Researcher: The target is the anti-RNA polymerase sigma 70 factor, and this site mixes greasy side chains with polar and acidic ones along a set of helices. A binder has to cover the former without stripping water from the latter and leaving them unpartnered.

Target sequence: MLRNIEKVKAEWGGTLNVIDGWLANRQQLVVLYCKLVGTSTEQQKKQELPSQKEITNFCQTLLDYTSTGHFGIYEQIILQCKLDGEQNLKIAQELYSRITTTTDTALNFNDKYAENATEIALLDFDDDLSELGQKMEERFEREDQLLEVLMLHNTLV

Starting minibinder, 78 residues: SFLEVAEEIVDILDDMMGGDPELRESIIRESFRYLEEDPQGFLDLLEDVQENNPGLPRPYAIISALLRYMVRKEAAAQ

A model of the two together, with the target as the first chain:
Amino acid sequence: MLRNIEKVKAEWGGTLNVIDGWLANRQQLVVLYCKLVGTSTEQQKKQELPSQKEITNFCQTLLDYTSTGHFGIYEQIILQCKLDGEQNLKIAQELYSRITTTTDTALNFNDKYAENATEIALLDFDDDLSELGQKMEERFEREDQLLEVLMLHNTLV
Amino acid sequence: SFLEVAEEIVDILDDMMGGDPELRESIIRESFRYLEEDPQGFLDLLEDVQENNPGLPRPYAIISALLRYMVRKEAAAQ
């Protein structure tokens, strides 16, 4: 039983570092989003685009954030919930499903804007950016709830 | 080929996890479980991503294809 505590710390130590880096990436993503919103508002009035470099940097950060979540965070939480029993697993799987529904919005935004925002694409940019922001807020809330499931599991093990 | 792409996927996922060997094996096993169901479907997605985004660095193209494949598999499982 005492060795379980050391094993849990060793096992989850690496995961906690990934979570810390991931949440730092979320903070950076939010900063970049806010900059795009400010630039986009002025761009509509002046018919100026955010720079392609600024848009590309945001899109790459978005892709890094979403992929780390899916491949590094959510699946590990699901695997741990299988050890806790059916109720925690059901909760985590529902949260995962909700999070996953927002991934298409992020991918479609990247496809449209990551390399070559056209003048036609710019006509949609404010609406697309607003929709992305709404989906990411929904995602962040569910990710936070999923992390709460992980934290409850660690207190029991 | 899928084998060559699979080696690239392993490198990307390992880098994403900071090179933690305890996480590496688990994440690779779970990720490839999905990919083995339809390897050509994944390769087709990767080609589509690259055609739509010719300037996108290959690691990001692979990540985008992985996410699309995962989303499709999760949707089909529902």

Modeller: Both the structures and the binding changes are computed, not measured. At the start, binder Leu13, Leu66, Leu67 and Met70 gather around target Phe71. Binder Tyr60 hydrogen-bonds to target Asp64, and binder Arg68 forms a salt bridge with target Asp111. Each mutant is built on and compared with the best design so far, the template.

Researcher: Does the L56D mutant enhance binding to the target?

Modeller: No, predicted binding is essentially unaltered, and the template stays. Binder Leu56, in a loop, makes a backbone hydrogen bond with target Glu115, whereas aspartate finds no lasting partner. The binder shifts, its Leu43 replacing its Leu13 against target Phe71, so gains may offset losses.

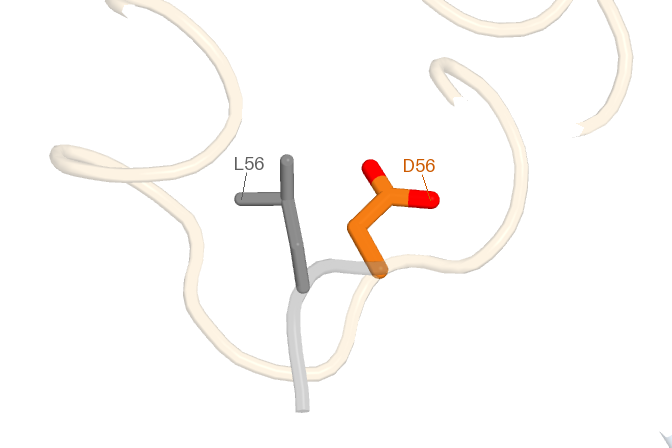
L56D with the old binder laid onto the new pose, old side chain gray and new orange; target residues, elsewhere blue, are too distant to appear. Only one of the repeated predictions is pictured each time, with dashes for its possible hydrogen bonds; the text counts only contacts that most of the models share.

Researcher: Suppose Y60H and L66Y go in together. What happens to binding?

Modeller: It stays put in the predictions, and neither is kept. In binder helix 4, His60 retains contact with target Leu63 but loses tyrosine's contacts with target Gln60 and Asp64. Binder Tyr66 meets target Phe71 as leucine does. The separate effects are unknown.

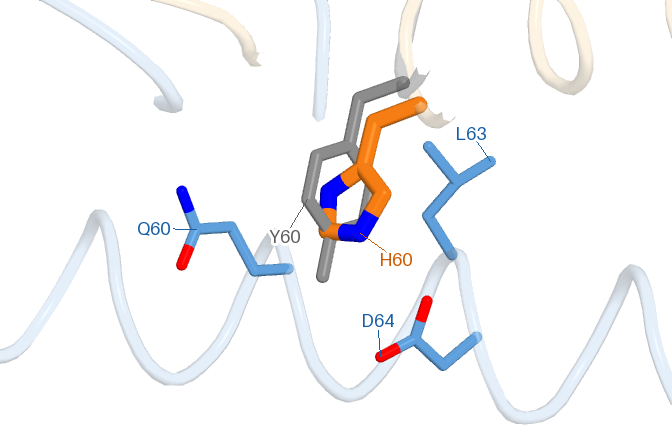
Y60H beside target Gln60, Leu63 and Asp64.

Researcher: Is binding impaired by L67F?

Modeller: Yes, it is predicted to be severely impaired, so leucine stays. From helix 4, binder Leu67 nestles among target Ser67, His70, Phe71, Thr103 and Leu107. The mutant cannot be placed reliably on the target. A rigid, larger ring is probably too much for that enclosed space.

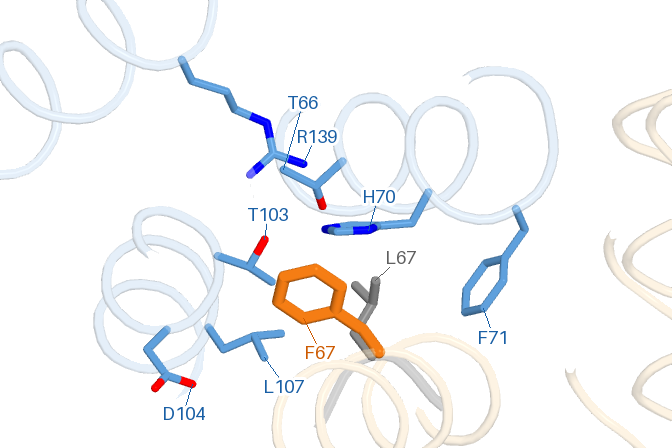
L67F laid onto the earlier pose, with target residues including His70, Phe71, Thr103 and Leu107.

Researcher: Does L56V enhance binding?

Modeller: No, computed binding is about the same, and the template stands. Binder Val56 keeps the loop's backbone hydrogen bond with target Glu115. With both valine and aspartate tolerated, this side chain seems to matter little.

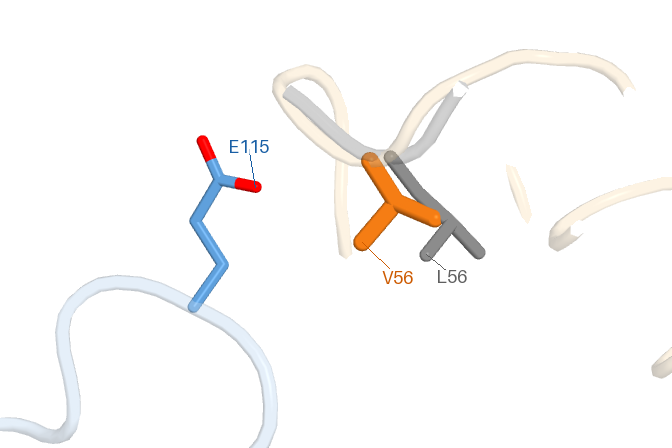
L56V near target Glu115.

Researcher: What happens to binding with I27T?

Modeller: Predicted binding increases, and this becomes the template. Binder Ile27, in helix 2, only grazes target Phe71, while threonine hydrogen-bonds to target Gln76. A hydroxyl plausibly suits this boundary between greasy and polar surface, though other contacts move too, with binder Met16 leaving target Thr68 and reaching Phe71.

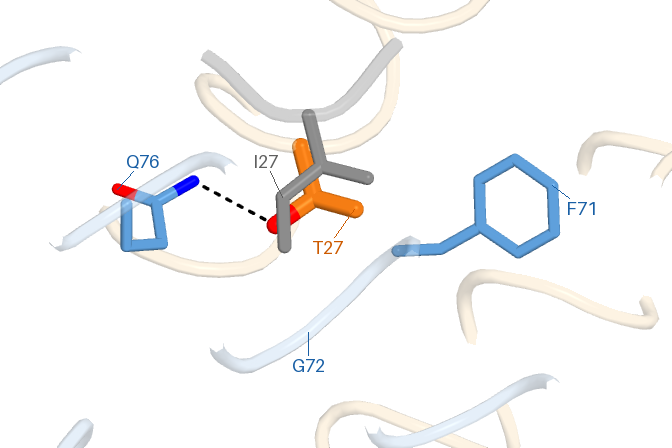
I27T with target Phe71, Gly72 and Gln76.

Researcher: Is binding impaired by S31I with N52R?

Modeller: Not at all; it is enhanced in the model, and both carry forward. In helix 2, binder Ser31 scarcely reaches target Phe71 and Glu75, whereas isoleucine lays hydrocarbon against the Phe71 ring. In helix 3, binder Asn52 has no steady partner, but the longer, positive arginine pairs with target Asp111. Either mutation, or both, could supply the gain.

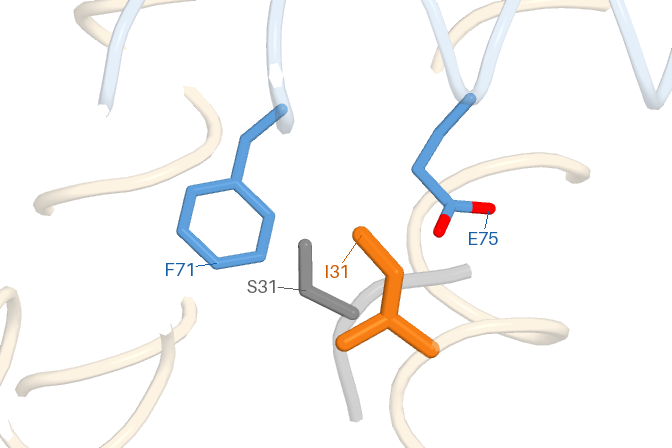
S31I beside target Phe71 and Glu75.

Researcher: Does the mutant carrying I63Q and R68V bind better?

Modeller: No, predicted binding falls sharply, and the pair is dropped. On helix 4, binder Ile63 touches target Leu63, while binder Arg68 hydrogen-bonds to target Asn108 and the Leu107 backbone and pairs with Asp111. The mutant docks differently, its Gln63 by target Arg26 and Gln27 and its Val68 by target Glu137. Removing a greasy contact and a polar network together may unseat the binder, but the blame cannot be divided.

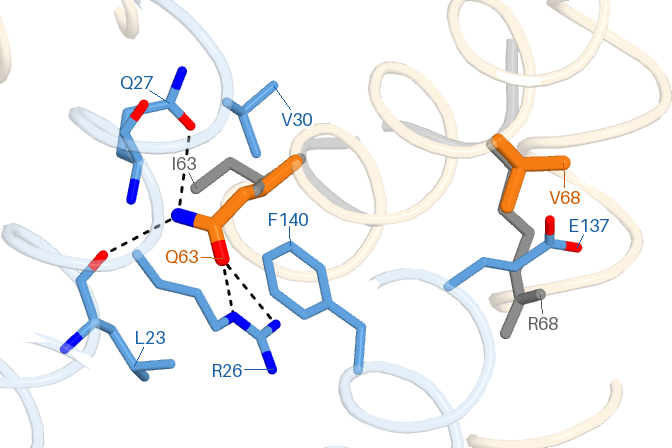
I63Q and R68V with the old binder laid onto the new pose, near target residues including Arg26, Gln27 and Glu137.

Researcher: If G19V and I63F are introduced, what happens?

Modeller: Modelled binding decreases greatly, so neither is kept. Binder Gly19 makes a backbone hydrogen bond from its loop to target Thr15, and binder Ile63 rests against target Leu63. The mutant has no dependable docking arrangement. Valine might restrict the loop, or phenylalanine might crowd the interface.

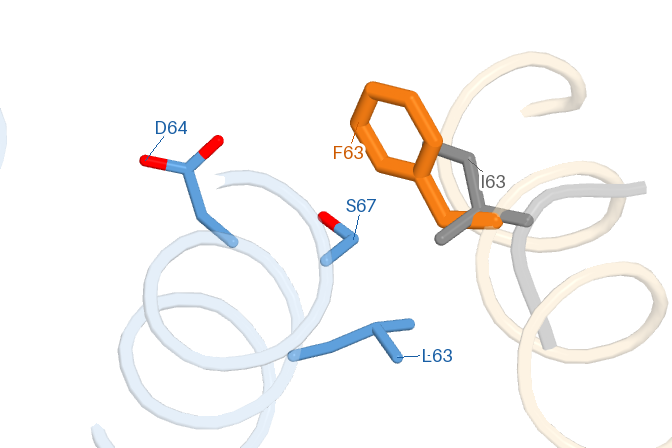
I63F with target Leu63, Asp64 and Ser67.

Researcher: Is binding impaired by M70F plus E74D?

Modeller: No, it is predicted to be preserved, and the template is unchanged. Both lie in binder helix 4. Its Phe70 keeps methionine's contact with target Phe71 but not His70. Its shorter Asp74 loses target Tyr96, yet still touches target Thr100 and hydrogen-bonds to Ser97.

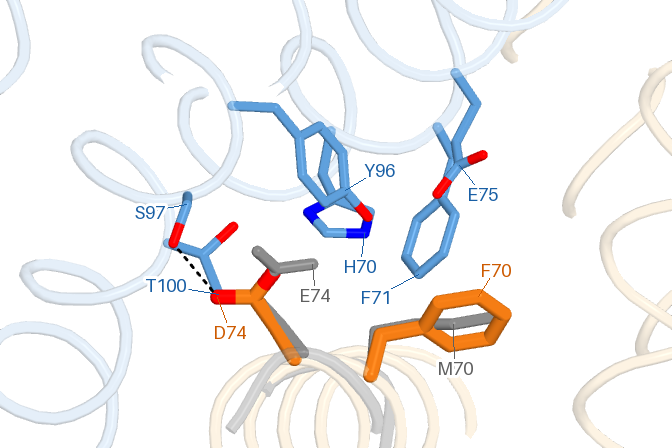
M70F and E74D with target residues including His70, Phe71, Tyr96, Ser97 and Thr100.

Researcher: Does E74F enhance binding?

Modeller: No, it reduces computed binding, so glutamate stays. The ring still touches target Tyr96 and Thr100 but cannot replace the hydrogen bond to target Ser97, and binder Arg68 loses its bond to target Asn108. Alongside the aspartate result, this suggests that binder position 74 prefers a polar tip.

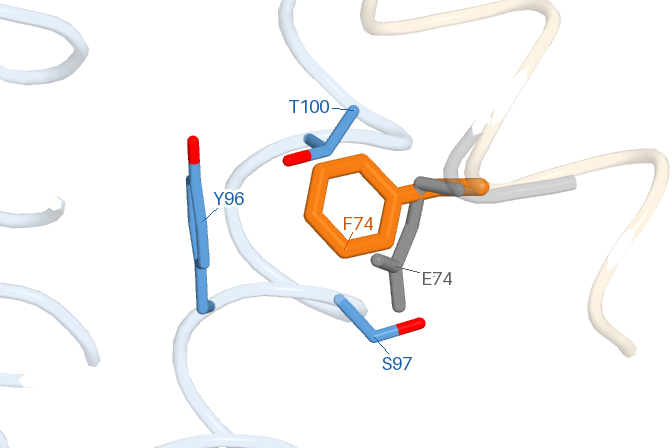
E74F against target Tyr96, Ser97 and Thr100.

Researcher: What does M17F do to binding?

Modeller: Binding is predicted to increase, making this the template. In helix 1, binder Met17 touches just target Phe71, whereas phenylalanine spans target Val18, Thr68, Phe71 and Gly72. The adjoining binder loop trades backbone bonds from Gly18 and Gly19 for bonds between its Asp20 and target Thr15. Broader packing and the altered loop contacts may both contribute.

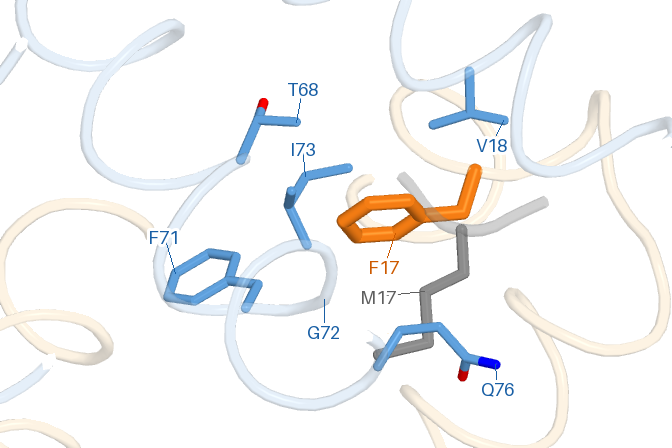
M17F among target residues including Val18, Thr68, Phe71 and Gly72.

Researcher: Is binding impaired by L23F?

Modeller: No, it is preserved in the model, though the mutation is not adopted. Binder Leu23, in helix 2, touches target Val18 and Gln76. Phenylalanine adds target Thr15, Gly72 and Ile73, while binder Thr27 loses target Phe71. Covering more surface brings no clear benefit here.

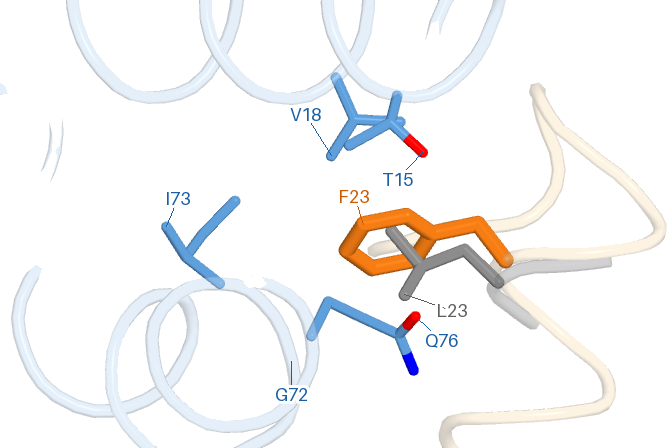
L23F with target Thr15, Val18, Gly72, Ile73 and Gln76.

Researcher: Does D20T enhance binding?

Modeller: No, it reduces predicted binding, and aspartate stays. In the loop, binder Asp20 lies against target Gly14 and hydrogen-bonds to both the backbone and side chain of target Thr15. Threonine only brushes them, perhaps because its branched side chain holds its polar group too close to the main chain.

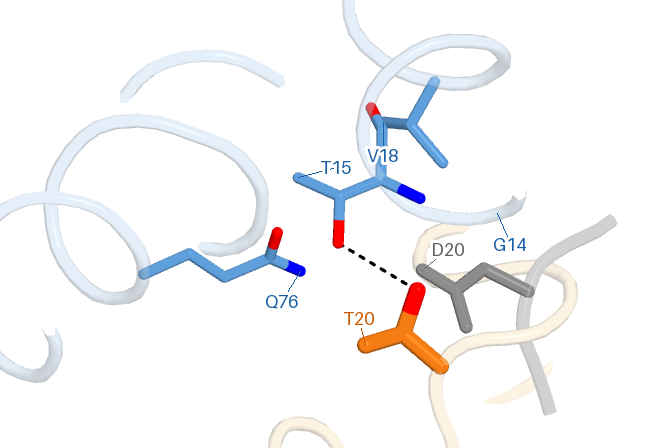
D20T near target Gly14, Thr15, Val18 and Gln76.

Researcher: And what happens with F17I?

Modeller: Computed binding stays put, and the template keeps Phe17. Isoleucine touches only target Phe71, and binder Asp20 loses its bonds to target Thr15. New contacts may compensate, including binder Met16 with target Ser67 and binder Gly18 with target Gln76. An aromatic ring is apparently not essential here.

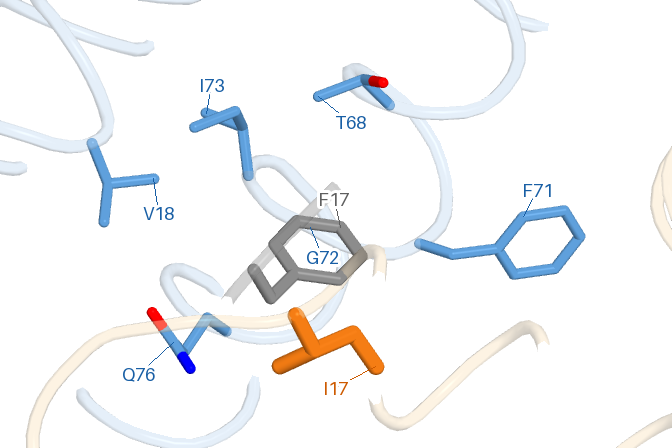
F17I among target residues including Val18, Thr68, Phe71 and Gly72.

Researcher: Is binding impaired by L66M?

Modeller: Not at all; predicted binding is enhanced, and this becomes the template. Both side chains reach from helix 4 to target Phe71, so that contact alone does not explain it. Flexible methionine may let its neighbours settle: binder Asn53 gains a hydrogen bond to target Asp111, and binder Met70 and Glu74 gain contact with target His70 and Thr100, respectively.

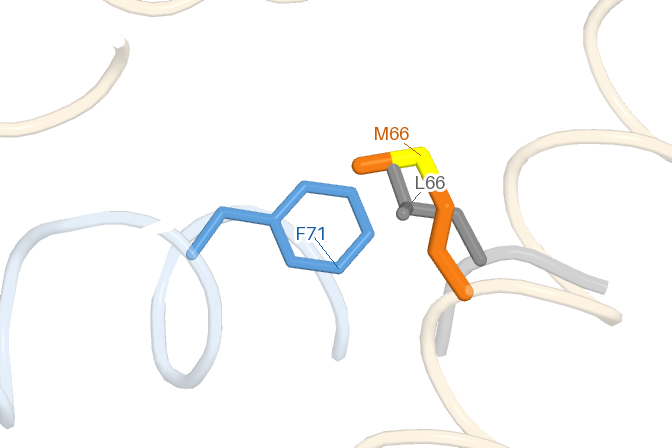
L66M against target Phe71.

Researcher: Does E30D enhance binding?

Modeller: No, modelled binding is essentially unaltered, so glutamate remains. Binder Glu30, in helix 2, touches target Glu75 despite their like charges. Aspartate gives up that packing but remains close, so any repulsion probably persists.

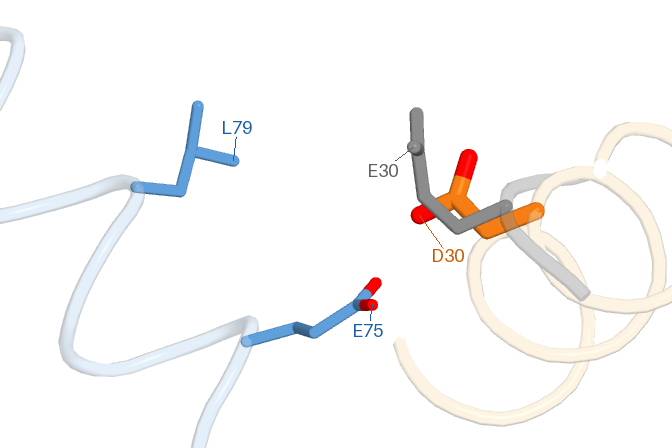
E30D near target Glu75 and Leu79.

Researcher: Suppose V71A is introduced. What happens to binding?

Modeller: It is predicted to decrease, and valine is retained. Binder Val71, in helix 4, rests on target Thr100 and Thr103, whose methyl groups offer nonpolar surface. Alanine merely skims target Asp104 and seems too small to fill the space. Binder Met70 also loses target His70.

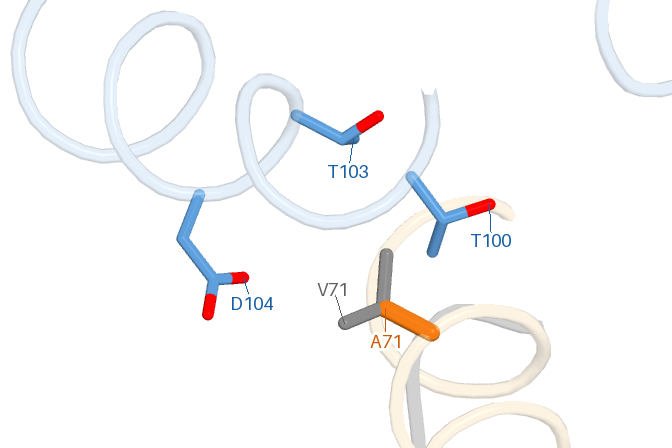
V71A with target Thr100, Thr103 and Asp104.

Researcher: Is binding impaired by D20N?

Modeller: No, it is expected to be preserved, and the template stands. Binder Asn20 still touches target Gly14 and hydrogen-bonds to target Thr15, while its backbone partner switches from Thr15 to Gly14. Given the threonine result, shape and hydrogen-bonding reach appear to matter more than charge.

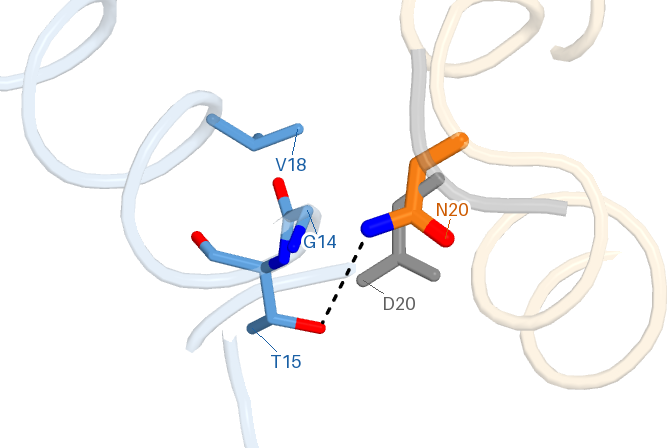
D20N beside target Gly14, Thr15 and Val18.

Researcher: Which design ranks best overall?

Modeller: The one carrying I27T, S31I, N52R, M17F and L66M. Its predicted binding is far better than the start's, and its interface is modelled with confidence.

Final sequence: SFLEVAEEIVDILDDMFGGDPELRESTIREIFRYLEEDPQGFLDLLEDVQERNPGLPRPYAIISAMLRYMVRKEAAAQ

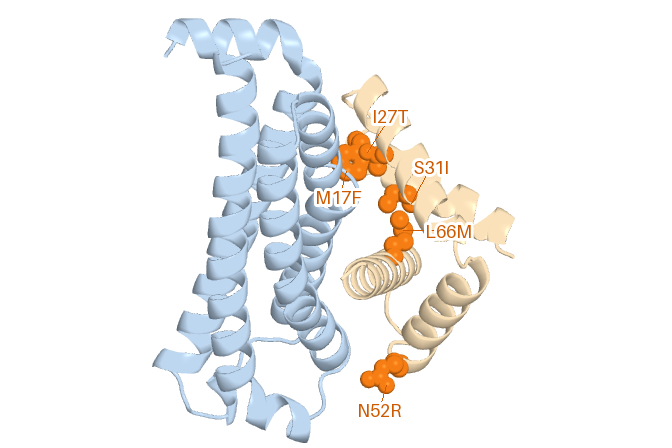
The final complex, target pale blue and binder pale orange, with side chains that differ from the start as orange spheres.

Researcher: So what does this target want from a binder?

Modeller: The predictions favor a largely nonpolar collar around target Phe71, formed by binder Leu13, Met16, Phe17, Thr27, Ile31, Ile63, Met66, Leu67 and Met70. Fit seems to count for more than bulk. The binder does well with phenylalanine or isoleucine at 17, methionine at 66 and leucine at 67, plus valine at 71 to cover the target's threonines.

Around that core, they favor polar partners: aspartate or asparagine at binder position 20 for target Thr15, binder Arg68 for target Asp111, and an acidic side chain at binder position 74. Binder Thr27 and Arg52 arrive with predicted gains, but their initial polar contacts do not persist in the final model, so those bonds are not established requirements.

On the binder, they argue against phenylalanine at 67 or 74, alanine at 71 and threonine at 20. They also strongly disfavor I63Q with R68V and G19V with I63F, so the cautious choice is to keep its Gly19, Ile63 and Arg68.